# Minibinder design review: a DUF4145 domain-containing protein

The target is a DUF4145 domain-containing protein from Alphaproteobacteria.

Target sequence: MPLAIAAPKYFSDAPDFEYVCPECNVGFLVPDQNTFNKIEPTHSAAAHGHEAFDPDWIEYRFSVMCVCNKHDCGEVAFVSGKGSVDQRYGYDGHPEYYEHFIIKSFVPSPHLCYIPPETPDDVERQLKKSFSLYWVEVSAAANALRASLEALLDELKVPAQQKSKKGDTIRMSLHRRLDAWSDTHKDHAELCYSLKEVGNLGSHGETVKAKHYLAALEIYSYVLKQLFENDAQKMKELAKSIQEEIKPKKG

Starting binder sequence: GAEELMEKMYSILSDEEAEELTEYLRQYGIVVNAPPEVRAILKKLLPEMPTEELKALMKIIASM

Structure prediction before any mutation:
């Protein structure tokens, strides 16, 4: 399955993104073009006079309001960040300038993966925190994703403490908790080691790539679906099992 | 009920559109940045149903 979750932190020239509304989950947060502001701060404008000036020195700050297009929802989000002028080649091979904007804040954040309705409150809370941090700093988002996984293991009663060789009670690492969980949920635990690795990078100040964070979210959402929305699947497996048991045996 | 919501959906969407929406929702649920084709399909439904009915419909489809 290709990664279908895409949440680019950027846009060119004008805000054209349409993210699913986090309030109603059926409408879209649509940027209101009348509220799109871009402003060049004084220090950037002053650089225009420099004899070596190039348009790629230009800095912008921007804001835009988004409104849910489901009229009986009406949720509002504020988006802000920075911009610059960059260069690309048109169809004729000649360079052209365009404006490039990077989102640094999106409040409230769209959900960056599906959250099953029966997901425990603490798991969901940490996951929504992770979504909000994605726009600000992906490494922080990855660390909050790890916190969501720790909350999941707490909900599932996976041990968080063990005895040291001296008999002291010490906190188990996430890796050891996943090992313990793998004794009964091998496939789920194996998937979650990747989430642990992405989260570890974030907590140690390493650069976390957006694509790896989003892939980890897709994996996590799949695990949450299996744990909290799998009743229909369980019934299907039971029905299939019954059919196999009563099916005449054939070569 | 669920059957009434499904009938309403099919009165608005073609069979191909309904199948595409169903496949996406089964796999991903409702996510932040659905493909343009899925967004276009959802936009056809937005003016035709109250939010709570549309949420119920999406949940029914995702569980199929």

All structures and outcomes here are computed predictions, and none has been measured in an experiment.

## Design 1: Val32 to Ala

Computationally, the binder carrying Val32 to Ala binds comparably to the starting design, which remains the running best. In this binder loop, alanine keeps the backbone hydrogen bond to target Val20 and the contact with Leu112. It loses its packing against target Pro110 and His111 but gains a backbone hydrogen bond to His111, which may compensate.

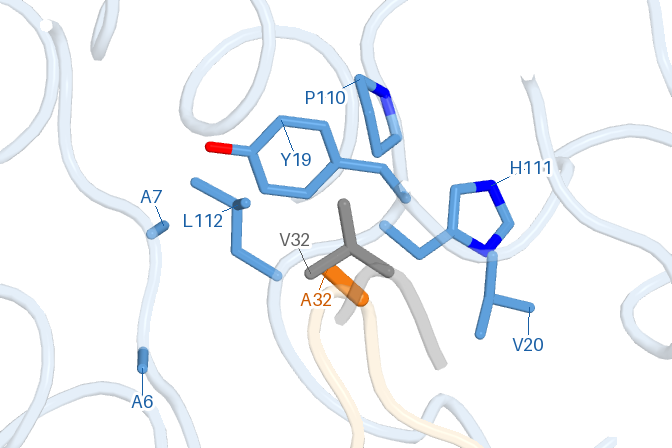
Val32 to Ala beside target Val20, Pro110, His111 and Leu112, with the old side chain gray, the new one orange and target residues blue. Only one of the repeated predictions is pictured each time, with dashes for its possible hydrogen bonds; the text goes by what most predictions agree on, which may be fewer bonds.

## Design 2: Leu25 to Glu

For Leu25 to Glu, the model predicts impaired binding, and the substitution is dropped. Leu25, in the binder's second helix, has no steady target contact, yet the variant cannot be placed confidently. The contacts do not explain this, although a charge could unsettle the binder's own fold.

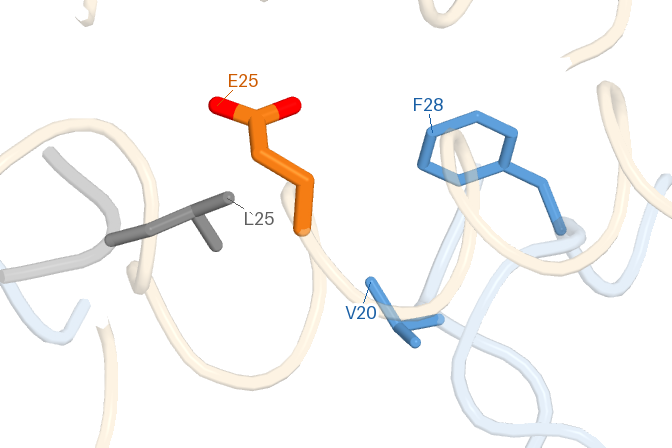
Leu25 to Glu, overlaid on the earlier pose, with target Val20 and Phe28.

## Design 3: Thr22 to Ile, Ile30 to Asp, Val32 to Ile, Leu46 to Ile

In this model, Thr22 to Ile, Ile30 to Asp, Val32 to Ile and Leu46 to Ile appear to leave the binder far better at binding. This becomes the running best.

In the binder loop, Asp30 leaves target Asn25 to lie against Tyr114 and form a salt bridge with Lys225. Binder Ile32 gives up the backbone bond to target Val20 but nestles among Val20, His111, Leu112, Cys113 and Tyr114, plausibly filling that site better. In the third helix, Ile46 exchanges target Gly27 for Asn69 while keeping Phe28 and Lys70. Binder position 22 stays off the interface. Elsewhere, binder Asn33 loses its hydrogen bond to target Ala6, and binder Arg39 its salt bridge to target Glu18. No single substitution can take the credit.

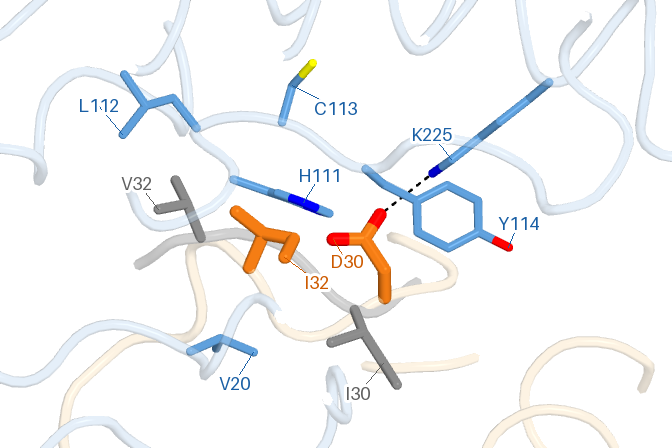
Val32 to Ile and Ile30 to Asp, with the old binder overlaid on the new pose, near target Val20, Leu112, Tyr114 and Lys225.

## Design 4: Val31 to Pro, Ile32 to Val

Predicted binding after Val31 to Pro and Ile32 to Val is much weaker, so neither is kept. Binder Pro31 rests on target Val20, but Val32 retains only Cys113 from the target patch that isoleucine covers. Target Lys225 loses its links to binder Tyr28 and Asp30 and bonds to the backbone of binder Gln27 instead. A stiffer backbone and a shorter side chain may together seat the loop less well.

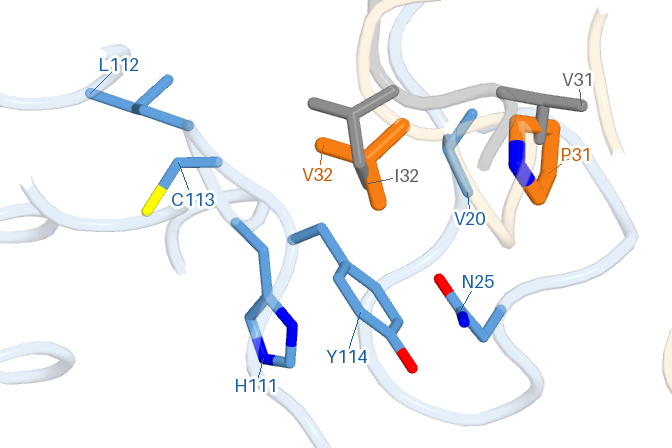
Ile32 to Val and Val31 to Pro near target Val20, Cys113 and Tyr114.

## Design 5: Gly29 to Gln, Asn33 to Phe, Met49 to Tyr, Pro50 to Asp

According to the structural model, Gly29 to Gln, Asn33 to Phe, Met49 to Tyr and Pro50 to Asp together decrease binding, and these loop substitutions are discarded. Binder Phe33 trades target Ala4 for Ala6, Ala7 and Leu112, while binder Gln29 grazes target Lys225 and Tyr49 keeps the backbone bond to target Lys70. Binder Asp50 sits close to target Asp72, where repulsion may outweigh the added packing.

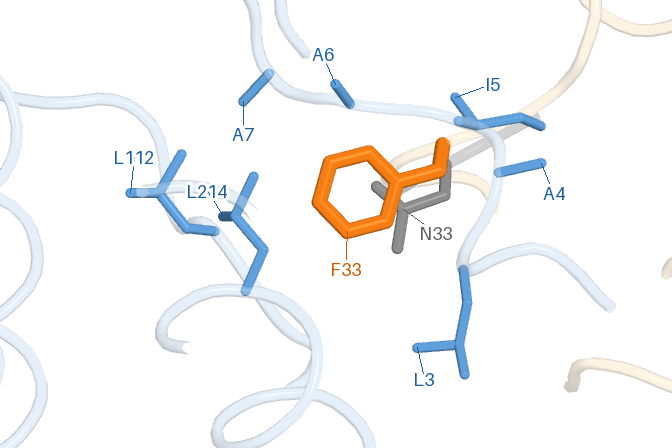
Asn33 to Phe near target Ala4, Ala6, Ala7 and Leu112.

## Design 6: Asp30 to Val, Ile46 to Thr

Asp30 to Val and Ile46 to Thr are evaluated together, and the predicted effect on binding is strongly unfavorable. The running best stands. Valine cannot form the salt bridge to target Lys225, and threonine offers less nonpolar surface to target Phe28 and Lys70. Either could matter, but the variant's placement is too uncertain to say.

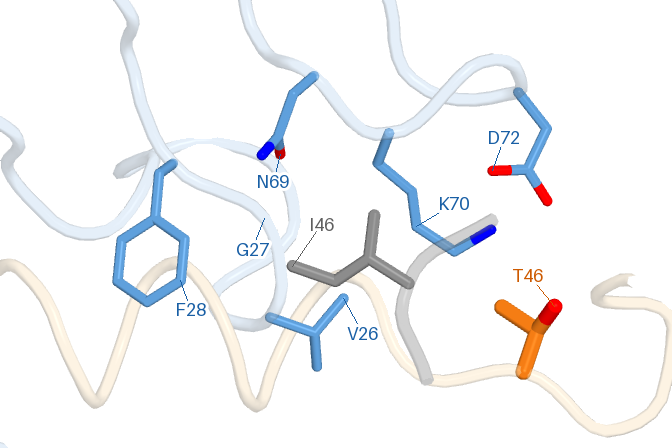
Ile46 to Thr, overlaid on the earlier pose, with target Phe28, Asn69 and Lys70.

## Design 7: Ile32 to Val, Leu42 to Ala, Lys43 to Gln, Met58 to Ser

Computationally, the binder carrying Ile32 to Val, Leu42 to Ala, Lys43 to Gln and Met58 to Ser compares very unfavorably with the running best and is set aside. No reliable complex emerges. The substitutions shorten side chains that cover target Val20, Phe28 and Val26 and remove the charge paired with target Glu18, so the losses may be cumulative.

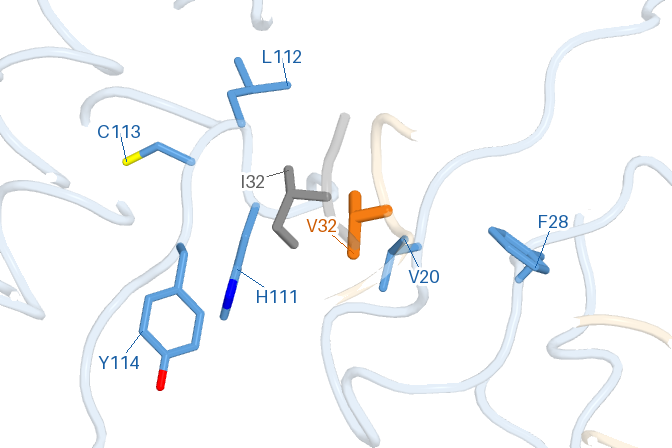
Ile32 to Val, overlaid on the earlier pose, with target Val20, Leu112 and Tyr114.

## Design 8: Lys43 to Leu, Pro50 to Ala

For Lys43 to Leu with Pro50 to Ala, the model predicts severely impaired binding, and neither is kept. In the running best, Lys43 reaches from the third helix across target Phe28 to Glu18, while binder Pro50 only brushes target Lys70 and Asp72. The variant has no dependable placement, perhaps because leucine cannot pair with the acid or because alanine loosens the loop.

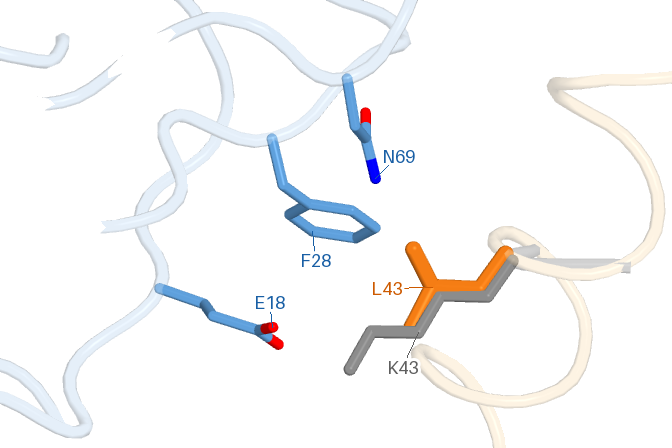
Lys43 to Leu, overlaid on the earlier pose, with target Glu18, Phe28 and Asn69.

## Design 9: Lys43 to Tyr, Met49 to Asn, Thr51 to Trp, Leu54 to Glu

In this model, Lys43 to Tyr, Met49 to Asn, Thr51 to Trp and Leu54 to Glu appear to leave the binder far worse at binding, and all are dropped. The complex is uncertain, and several causes are plausible. Binder Tyr43 lacks the charge for target Glu18. In the fourth helix, bulky Trp51 replaces a threonine that hydrogen-bonds to target Asp72, and Glu54 puts a charge where leucine meets target Val26.

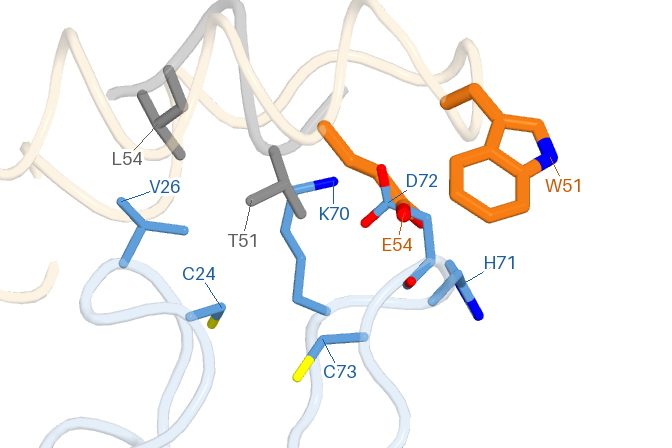
Thr51 to Trp and Leu54 to Glu, overlaid on the earlier pose, with target Val26, Lys70 and Asp72.

## Design 10: Met49 to Arg

Predicted binding after Met49 to Arg is much weaker, so methionine stays. This binder loop residue holds target Lys70 through a backbone hydrogen bond, which arginine could also make, yet the model cannot settle on a complex. Repulsion from that lysine or disturbed packing within the binder are possible reasons, though the contacts establish neither.

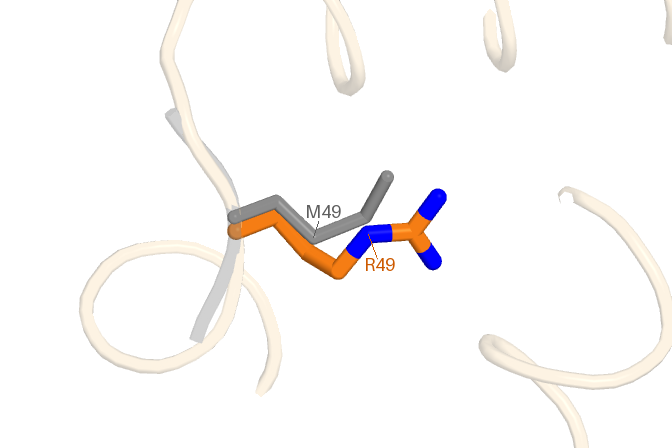
Met49 to Arg, with no target residue close enough to draw.

## Design 11: Val31 to Met

According to the structural model, Val31 to Met increases binding, giving a new running best. Valine in this loop only skims target Val20 and Asn25, and methionine only skims Val20. A longer, flexible side chain may fit the surface more easily, but the contacts offer no clear explanation.

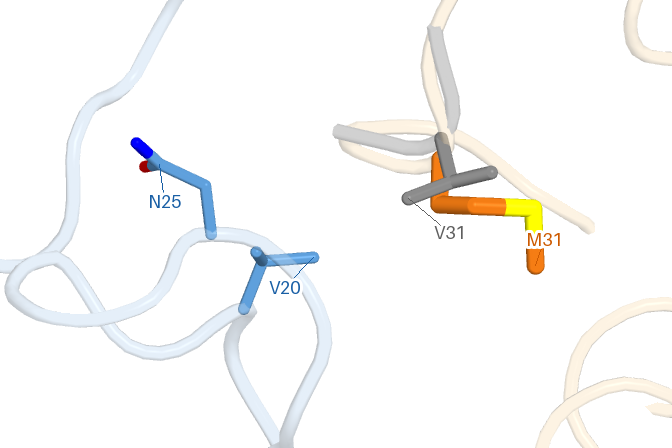
Val31 to Met near target Val20 and Asn25.

## Design 12: Ser63 to Gln

The predicted effect of Ser63 to Gln on binding is neutral, and serine is retained. Neither side chain, at the end of the binder's fourth helix, steadily touches the target. The salt bridge between binder Asp30 and target Lys225 disappears without evident cost, suggesting that it is dispensable.

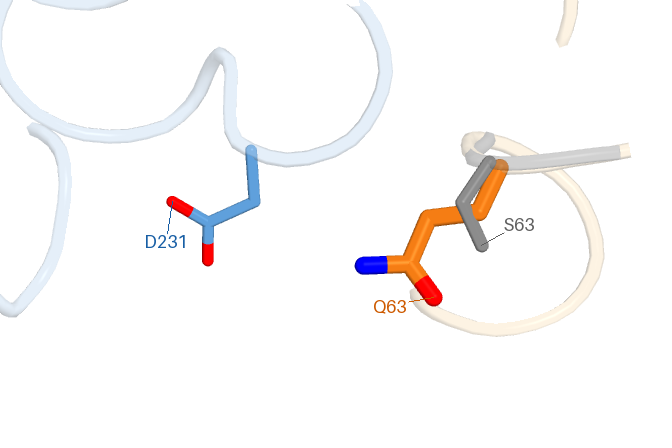
Ser63 to Gln with target Asp231.

## Design 13: Lys59 to Tyr

Computationally, the binder carrying Lys59 to Tyr binds comparably to the running best, which stays unchanged. This fourth-helix position makes no lasting target contact with either residue, probably explaining why an aromatic ring can replace a charge.

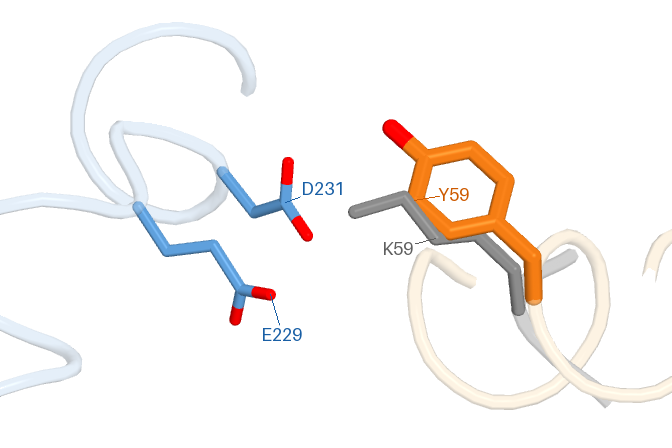
Lys59 to Tyr with target Glu229 and Asp231.

## Design 14: Tyr28 to Ile

For Tyr28 to Ile, the model predicts greatly impaired binding, so tyrosine stays. Binder Tyr28 lies against target Pro2, and its backbone hydrogen-bonds to target Lys225. The variant cannot be positioned reliably. Isoleucine branches close to the backbone and may distort the loop as well as removing the ring's packing.

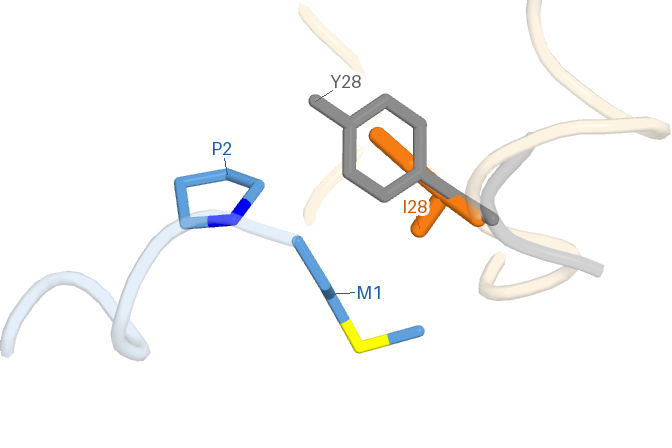
Tyr28 to Ile, overlaid on the earlier pose, with target Met1 and Pro2.

## Design 15: Gly29 to Pro, Leu42 to Tyr

In this model, Gly29 to Pro and Leu42 to Tyr appear to leave the binder better at binding, and both enter the running best. Where glycine grazes target Lys225, proline rests against target Tyr114 and may steady the loop. In the third helix, Tyr42 keeps leucine's contact with target Phe28 and adds a hydrogen bond to the backbone of target Val26. Either substitution could supply the gain, which comes even as binder Asp30 loses its salt bridge.

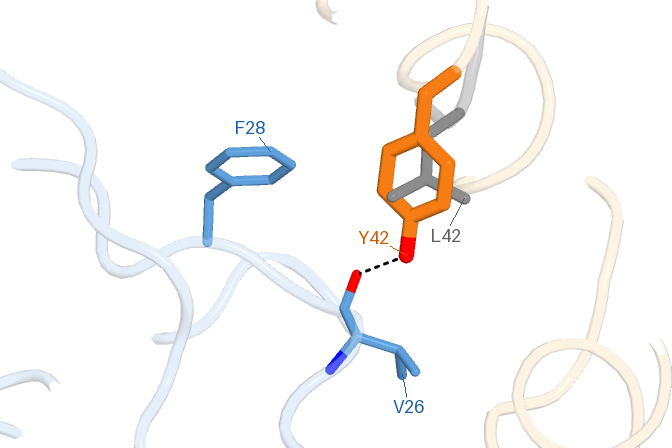
Leu42 to Tyr beside target Val26 and Phe28.

## Design 16: Tyr42 to Ile, Ile46 to Trp

Predicted binding after Tyr42 to Ile and Ile46 to Trp is weaker, and the pair is discarded. Binder Ile42 loses both target Val26 and Phe28. Binder Trp46 spreads onto target Gly27 but gives up the backbone bond to Lys70. A restored salt bridge from binder Arg39 to target Glu18 and a contact from binder Leu54 to target Lys70 apparently fail to compensate.

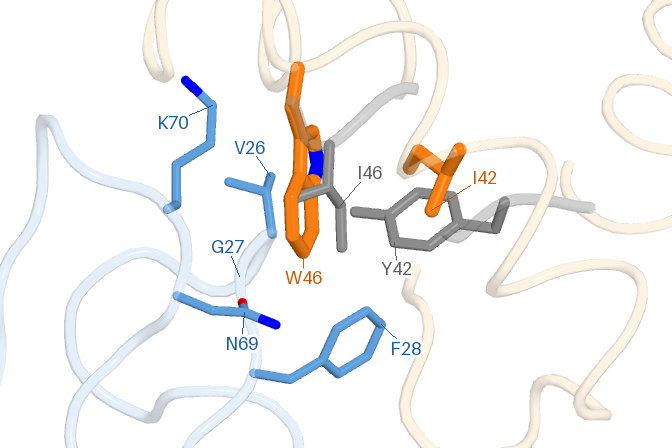
Ile46 to Trp and Tyr42 to Ile near target Val26, Gly27, Phe28 and Lys70.

## Design 17: Ile46 to Glu, Met58 to Val

According to the structural model, Ile46 to Glu with Met58 to Val decreases binding, so the running best stands. Binder Glu46 gains a hydrogen bond to target Asn69 and a salt bridge to Lys70, but both it and binder Arg39 leave target Phe28. The shorter Val58 no longer reaches target Val26. The polar gains seem insufficient to replace the lost nonpolar packing.

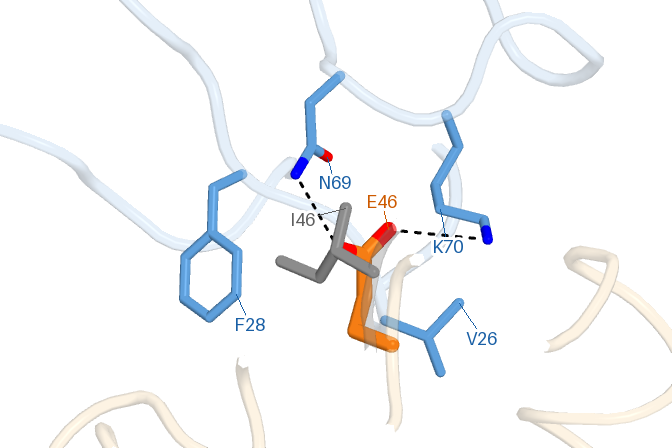
Ile46 to Glu near target Phe28, Asn69 and Lys70.

## Design 18: Asp30 to Leu, Met49 to Phe

Asp30 to Leu and Met49 to Phe are evaluated together, and the predicted effect is neutral, so neither is adopted. Binder Leu30 keeps target Tyr114 and adds Asn25, while binder Phe49 preserves the backbone bond to target Lys70. Nearby, binder Ile32 shifts from target His111 to Tyr114, and binder Asn33 meets target Leu3. Both substituted positions seem to tolerate these nonpolar side chains.

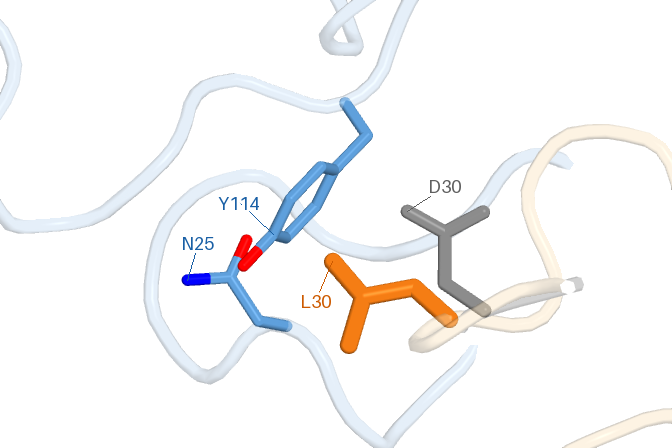
Asp30 to Leu beside target Asn25 and Tyr114.

## What this target wants from a binder

The best design overall is Design 15, predicted to bind far better than the start. It carries Thr22 to Ile, Gly29 to Pro, Ile30 to Asp, Val31 to Met, Val32 to Ile, Leu42 to Tyr and Leu46 to Ile.

Final binder sequence: GAEELMEKMYSILSDEEAEELIEYLRQYPDMINAPPEVRAIYKKLIPEMPTEELKALMKIIASM

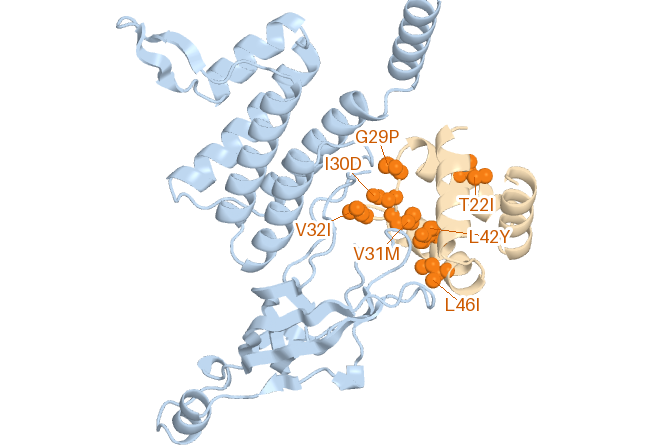
The final complex, with the target pale blue, the binder pale orange and side chains that differ from the start as orange spheres.

The predictions favor broad nonpolar coverage of the target's loops. Target Phe28 is surrounded by binder Met31, Arg39, Tyr42, Lys43 and Ile46, and target Val26 by binder Leu54, Lys55 and Met58. Binder Ile32 fits between target Val20 and the stretch from His111 to Cys113, while binder Pro29 and Asp30 cover target Tyr114.

The favored polar links join binder Tyr42 to the target Val26 backbone, positively charged Lys43 to target Glu18, the small hydroxyl-bearing Thr51 to target Asp72, and the backbone at binder positions 46 and 49 to target Lys70. Binder position 30 appears not to need its charge, and positions 59 and 63 tolerate the changes tried.

Single substitutions in the binder argue against Glu25, Ile28 and Arg49, even though the positions involved show little or no side-chain contact with the target. With less certainty, because they come in combinations, the predictions also disfavor proline at 31, smaller residues at 42 or 58, loss of charge at 43, polar or very bulky residues at 46, bulk at 51 and acids at 50 or 54.